Student: The target is RNA polymerase from Paenibacillus elgii, possibly just one domain of it: MREEVIKAQKGDKEAFISLIRQIEQWLYNVSRSILPNDEDCADAAQEAIVKAYKGLHALKDPNLFSTWLIRILINECNKIWNTKRKYVSGAAAEQSYSMEGYEEKLEIREAVEKLEQPLKVVVVLYYFEDLPVKQIAEILELPEGTIKSRLNRARTSLSQMFTNPLERNIDYGY

The starting design is a 63-residue minibinder: MPSEEEEIREAVEEAREILAREDGDSPDPRTNLIIAIVALYVAGLGRPTPRQLERIVRRVLRD

This is the structural model for those sequences.
């Protein structure tokens, strides 16, 4: 990979394409963990690849190519999520009047939306992708203490999301 | 009856079975966290494969 990164930095487009093919499954898995559909994942990946191509000459350590590209991808995922959340809320309200499952999807989506996007990103990287805190900190360019603090807040929020056993246990007499 | 909620329940039941097998002494303190993480997974990504679910449970047990 290192030699192909150096070739791509010198303008070798075939080397760049080869690099993307080697990592594309990981790009898809990470983006799919953050975004709810394949179209948004493809859009995030496309924007990330375009930005990586334009910025590749500035990457000082070729060994960090994969980590650097995943950082760009996560930034694009966050942008799409925030934009689509605004527009989907309007479009979902319109569509919901035509679909029976709208209210239940909204309740689950509202629960997910209560988890702030920075907290969701660390949950995805830590629990879904099984990355250690040190690597997450490197990817996000944040202190490890910030990652640990975000994970701790995320755990609290996630636990409270489903801690109302009263709704589930009212009928049990408990 | 929404399929997403059903998928969450089924995935949670599978996660509880994995948790009991991996840590039979103390499944309860971490069950709510596992439920929430699995629900987040399903809500954003759809139903996890058994391998993905085992990864989530084992990560929760490490922390």
């Amino acid at each position: 990979m290192r030699e192909e990164v150096i070739k791509a930095q010198k303008g070798d487009k075939e080397a760049f394409i080869s690099l993307i093919r080697q990592i594309e499954q990981w790009l898809y898995n990470v983006s799919r963990s953050i975004l709810p559909n394949d179209e948004d994942c493809a859009d995030a990946a496309q924007e990330a690849i375009v930005k990586a191509y334009k910025g590749l000459h500035a990457l000082k350590d070729p060994n960090l190519f994969s980590t650097w590209l995943i950082r760009i991808l996560i930034n694009e995922c966050n942008k799409i999520w925030n934009t689509k959340r605004k527009y989907v809320s309007g479009a979902a309200a319109e569509q919901s009047y035509s679909m029976e499952g709208y209210e239940e999807k909204l309740e689950i989506r509202e629960a997910v939306e209560k988890l702030e996007q920075p907290l969701k990103v660390v949950v995805v990287l830590y629990y879904f992708e099984d990355l250690p805190v040190k690597q997450i900190a490197e990817i996000l360019e944040l202190p490890e203490g910030t990652i640990k603090s975000r994970l701790n807040r995320a755990r609290t929020s996630l636990s409270q999301m489903f801690t109302n056993p009263l709704e589930r246990n009212i009928d049990y007499g408990y | 009856m929404p399929s997403e909620e059903e998928e969450i329940r089924e995935a949670v039941e599978e996660a509880r079975e994995i948790l009991a097998r991996e840590d039979g002494d103390s499944p309860d303190p971490r069950t709510n966290l596992i439920i929430a993480i699995v629900a987040l997974y399903v809500a954003g990504l759809g139903r996890p494969t058994p391998r993905q679910l085992e990864r989530i449970v084992r990560r929760v047990l490490r922390d």

How does it sit?

Tutor: Binder helix 2 lays L33, I35, A36, I37, A39, L40 and Y41 against a largely hydrophobic target surface that includes V123, Y127, F128, L158 and F162. On helix 3, R59 forms a salt bridge with target D130, and the terminal D63 forms one with target R155. Every structure and outcome here reflects a model's prediction, not a laboratory measurement.

Student: Taking the best design so far as the parent, what does D63->Q do?

Tutor: It is predicted to diminish binding. The aspartate hydrogen-bonds to target Y126 and pairs with R155, whereas the neutral glutamine holds no lasting contact, which probably explains the loss.

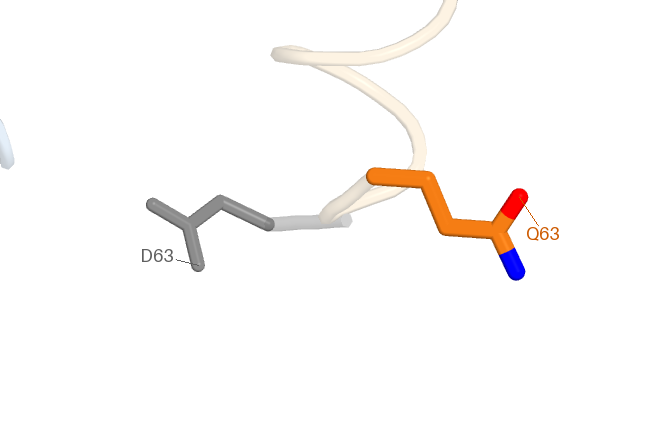
D63->Q, with the old binder laid onto the new pose, shows the old side chain in gray and the new in orange, while target residues, otherwise blue, are too distant to draw. Each close-up shows one of several predicted models, with close polar atoms joined by dashes; a bond that most other predictions lack is treated as absent in the text.

Student: What about L33->D?

Tutor: This candidate is inferior by the score. Leucine rests against target R155 and L158; aspartate gains a salt bridge to R155 but leaves L158, and binder I35 loses target F162. The charge pair apparently does not repay the lost hydrophobic packing.

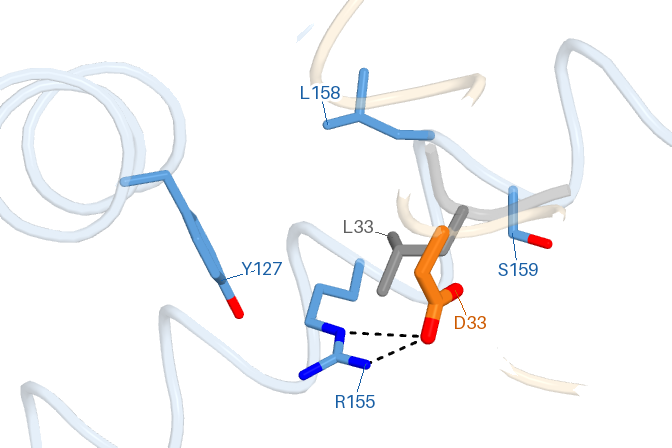
L33->D is shown with target Y127, R155, L158 and S159.

Student: And L45->R, further along helix 2?

Tutor: It is predicted to boost binding, and this candidate becomes the parent. Leucine lies against target R32 and S33. Arginine instead meets target N29 and F128, hydrogen-bonds to S33 and forms a salt bridge with E129. A long, positive side chain seems to suit this polar edge.

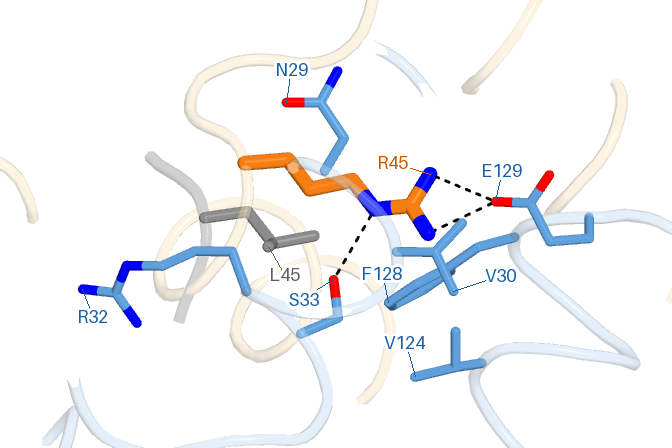
L45->R appears with target residues including N29, S33, F128 and E129.

Student: How does R16->L fare?

Tutor: It is about level by the score, so the parent stays. Neither side chain at this helix 1 position keeps contact with the target.

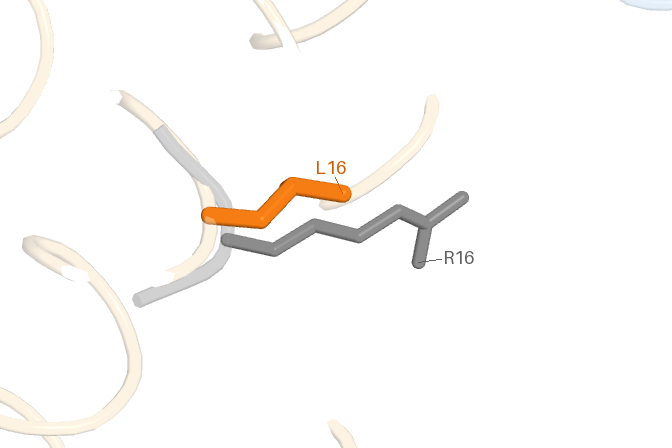
R16->L is shown with no target residue near enough to draw.

Student: What about L33->D, A36->G, A39->T and L40->M together?

Tutor: The candidate is more likely to bind, by the model, and all four edits carry forward. Flexible M40 keeps target V123 and F128, trading V112 for K120 and L158. T39 settles against target F162, while G36 only grazes L158 and F162, where alanine packed. D33 again pairs with target R155, and binder N32 and I35 gain target T163. Since L33->D alone is expected to hurt, context seems to matter: perhaps methionine covers the L158 surface that aspartate leaves.

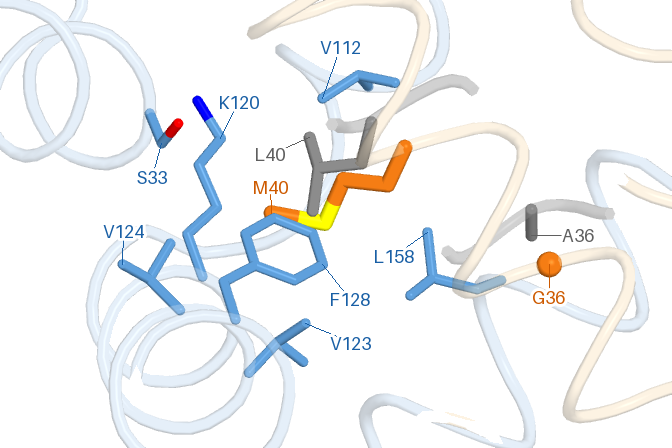
L40->M and A36->G appear with target residues including K120, V123, F128 and L158.

Student: And G36->A with D63->Q?

Tutor: The pair is expected to hurt. A36 regains packing against target L158 and F162. Q63 swaps the salt bridge with target R155 for a hydrogen bond and loses its bond to Y126. This candidate alone cannot separate the two effects.

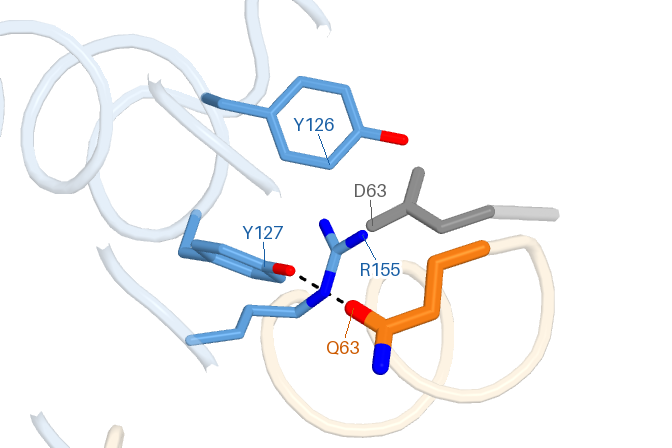
D63->Q is shown with target Y126, Y127 and R155.

Student: What does D63->Q alone do on this parent?

Tutor: Predicted binding is essentially unchanged, so D63 stays. Glutamine gives up the salt bridge and the bonds to target Y126 and Y127 but, unlike in the starting design, hydrogen-bonds to R155, which may compensate. That points to G36->A as the previous candidate's liability, perhaps because glycine lets the helix sit closer.

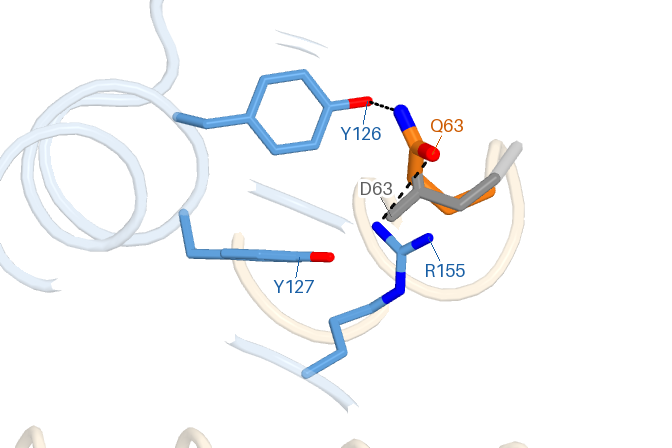
D63->Q alone appears beside target Y126, Y127 and R155.

Student: How about P27->Y, N32->H, I37->M and Y41->W?

Tutor: This candidate is far inferior by the score. Y27, in a loop, stays clear of the target, and W41 keeps target F128. H32 adds target S159 and a hydrogen bond to T163, while M37 reaches beyond target Y127 to R155 and L158. Meanwhile binder M40 loses L158, and binder I35 loses T163. The new side chains may displace their neighbours, but the contacts do not explain so large a drop.

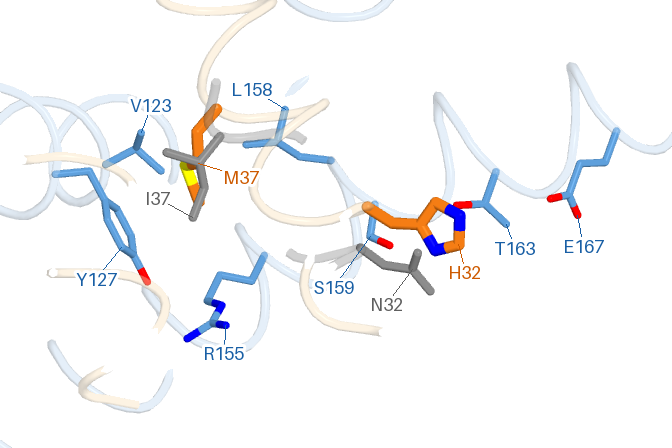
I37->M and N32->H appear with target residues including Y127, R155, L158, S159 and T163.

Student: And R9->N, D28->F, I35->M and I56->M?

Tutor: That candidate is much less likely to bind, by the model, which cannot place it reliably. In the parent, I35 nestles against target F162, T163 and Y172, while the other three make little or no contact. Losing that branched side chain is a plausible cause, though it is not isolated.

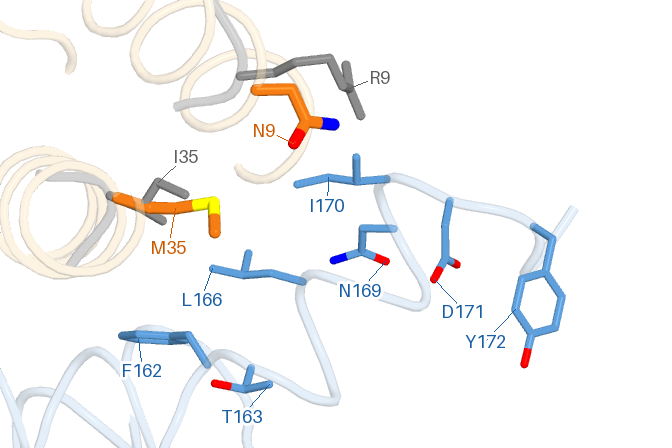
I35->M and R9->N are shown with target residues including F162, T163, D171 and Y172.

Student: What happens with M40->R and R59->Q?

Tutor: They are predicted to diminish binding sharply, leaving no dependable pose. The parent's M40 sits among target V123, F128 and L158, near K120, where a positive charge should be unwelcome. Binder R59 pairs with target D130 and bonds to the backbone of D130 and L131, and glutamine lacks its charge. Either edit could be responsible.

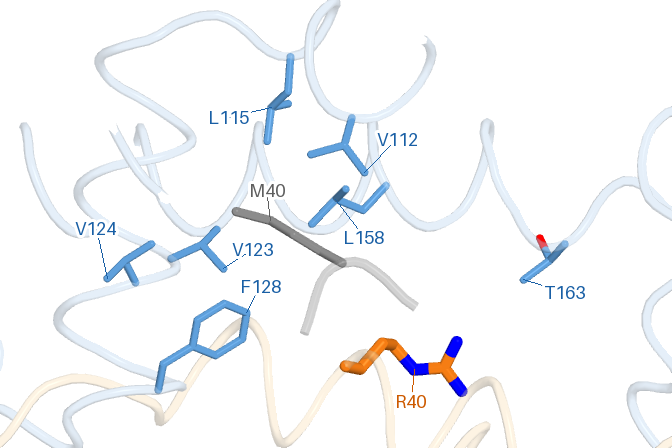
M40->R, laid onto the parent's pose, appears with target residues including V112, V123, F128 and L158.

Student: And N32->T with R59->L?

Tutor: These are expected to hurt greatly, and the binder's placement becomes uncertain. Leucine can supply neither arginine's salt bridge to target D130 nor its side-chain hydrogen bonds. That again suggests R59 matters, although changing binder N32, which touches target T163, may contribute.

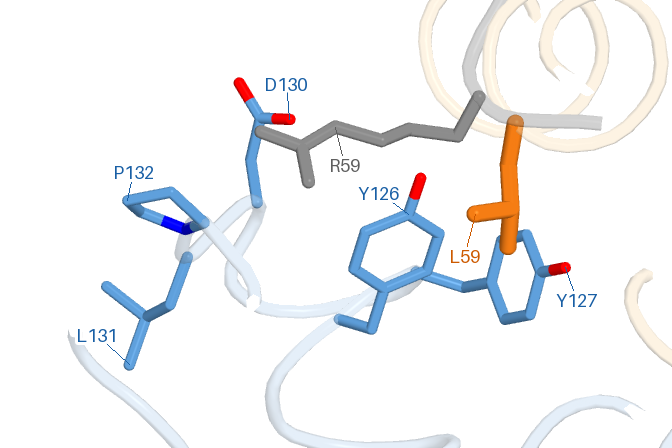
R59->L, laid onto the parent's pose, is shown with target Y126, Y127, D130, L131 and P132.

Student: What about R16->V, D33->T, M40->Y and Y41->V?

Tutor: By the score, this candidate is far inferior. V16 drops a hydrogen bond that arginine makes in this parent to target Y172's backbone, and T33 loses the salt bridge to target R155. V41 still meets target F128, but binder R45 loses its bond to target S33. Bulky Y40 gains target V112, L115 and V124 while leaving F128, so wider contact there does not rescue the combination.

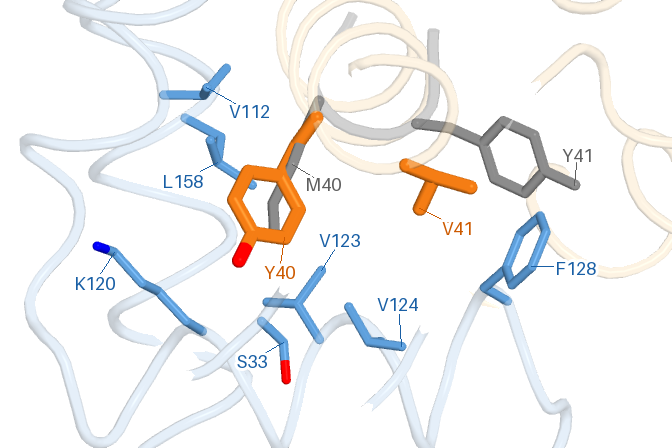
M40->Y and Y41->V appear with target residues including V112, V123, V124 and F128.

Student: How do I8->A and E13->A fare?

Tutor: This candidate is superior by the score and becomes the parent. On helix 1, I8 presses against target I108, whereas A8 only brushes it; position 13 has no stable contact either way. Binder T39 gains target I108, and binder I56 gains target F128. Less bulk may let helix 2 settle, and alanine favors helices, but neither edit can take sole credit.

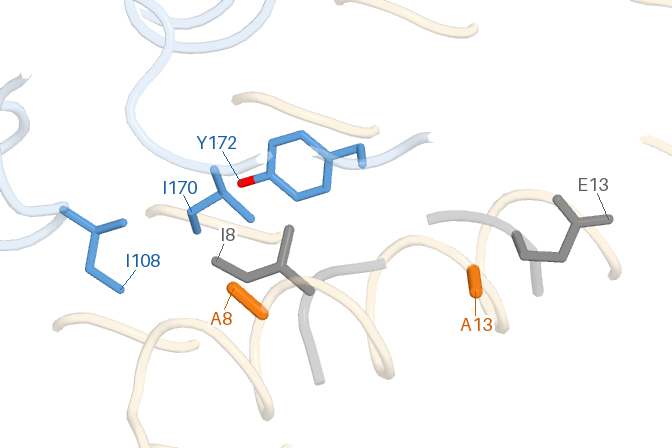
I8->A and E13->A are shown with target I108, I170 and Y172.

Student: And E4->Q with R16->Q?

Tutor: Binding is much less likely, by the model, and no trustworthy pose emerges. The parent's E4 lies against target I108 and R109, so neutralizing it may remove an attraction to R109. Binder R16 has no lasting contact in this parent. The contacts hardly account for such a fall.

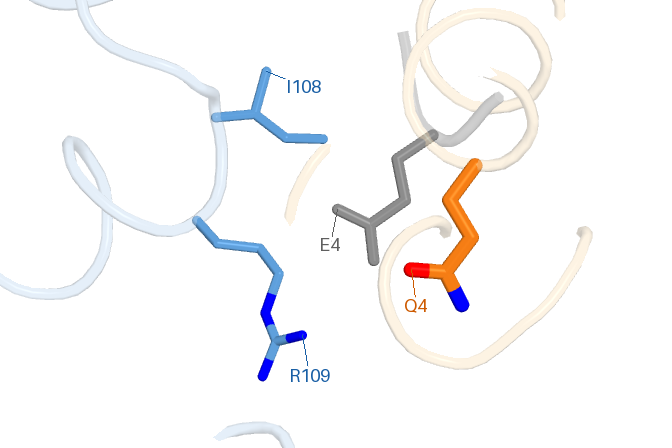
E4->Q, laid onto the parent's pose, appears with target I108 and R109.

Student: What about E4->D, R55->L, I56->M and D63->P?

Tutor: Together they are predicted to diminish binding severely, with no reliable placement. In the parent, E4 touches target R109, R55 touches target D130, I56 meets target F128, and D63 pairs with target R155. Disturbing several charged neighbours at once may be too costly, but no single edit can be blamed.

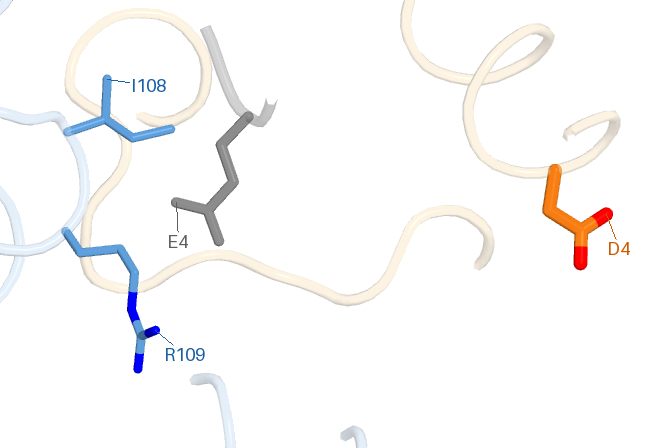
E4->D, laid onto the parent's pose, is shown with target I108 and R109.

Student: And M40->K with G44->Q?

Tutor: The pair is expected to hurt badly, and the model finds no convincing pose. Lysine would bring charge into methionine's mostly hydrophobic pocket, as arginine would. Binder G44 skims target N29, R32 and S33, where glutamine might not fit.

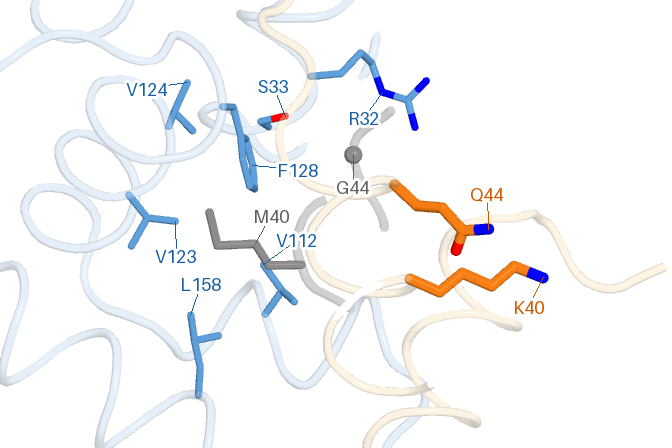
M40->K and G44->Q, laid onto the parent's pose, appear with target residues including R32, S33, V123, F128 and L158.

Student: Which design is best overall?

Tutor: The one carrying I8->A, E13->A, L33->D, A36->G, A39->T, L40->M and L45->R. It is far superior to the start by the score, with a confidently predicted interface: MPSEEEEAREAVAEAREILAREDGDSPDPRTNDIIGIVTMYVAGRGRPTPRQLERIVRRVLRD

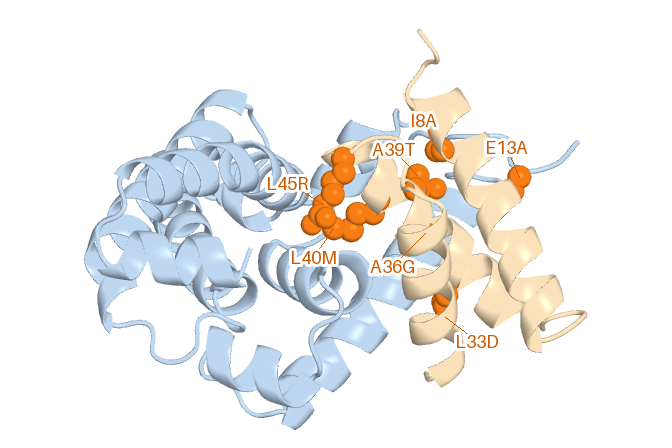
The final complex shows the target in pale blue and the binder in pale orange, with side chains that differ from the start as orange spheres.

Student: So what does this target want from a binder?

Tutor: The predictions favor a hydrophobic face on binder helix 2: M40 among target V112, V123, F128 and L158, I35 and T39 against target F162, and I37 and Y41 on target Y127 and F128. They also favor glycine at binder position 36 and, as a pair, alanines at 8 and 13.

Around that core, they favor complementary charges: binder R45 with target E129, binder R59 with target D130, and binder D33 and D63 with target R155. D33 is favored only alongside its companion edits, and glutamine passes at 63 only where it still reaches R155.

They disfavor charge or aromatic bulk at binder position 40, replacing R59 or E4, and enlarging G44, though each of those warnings comes from combined edits.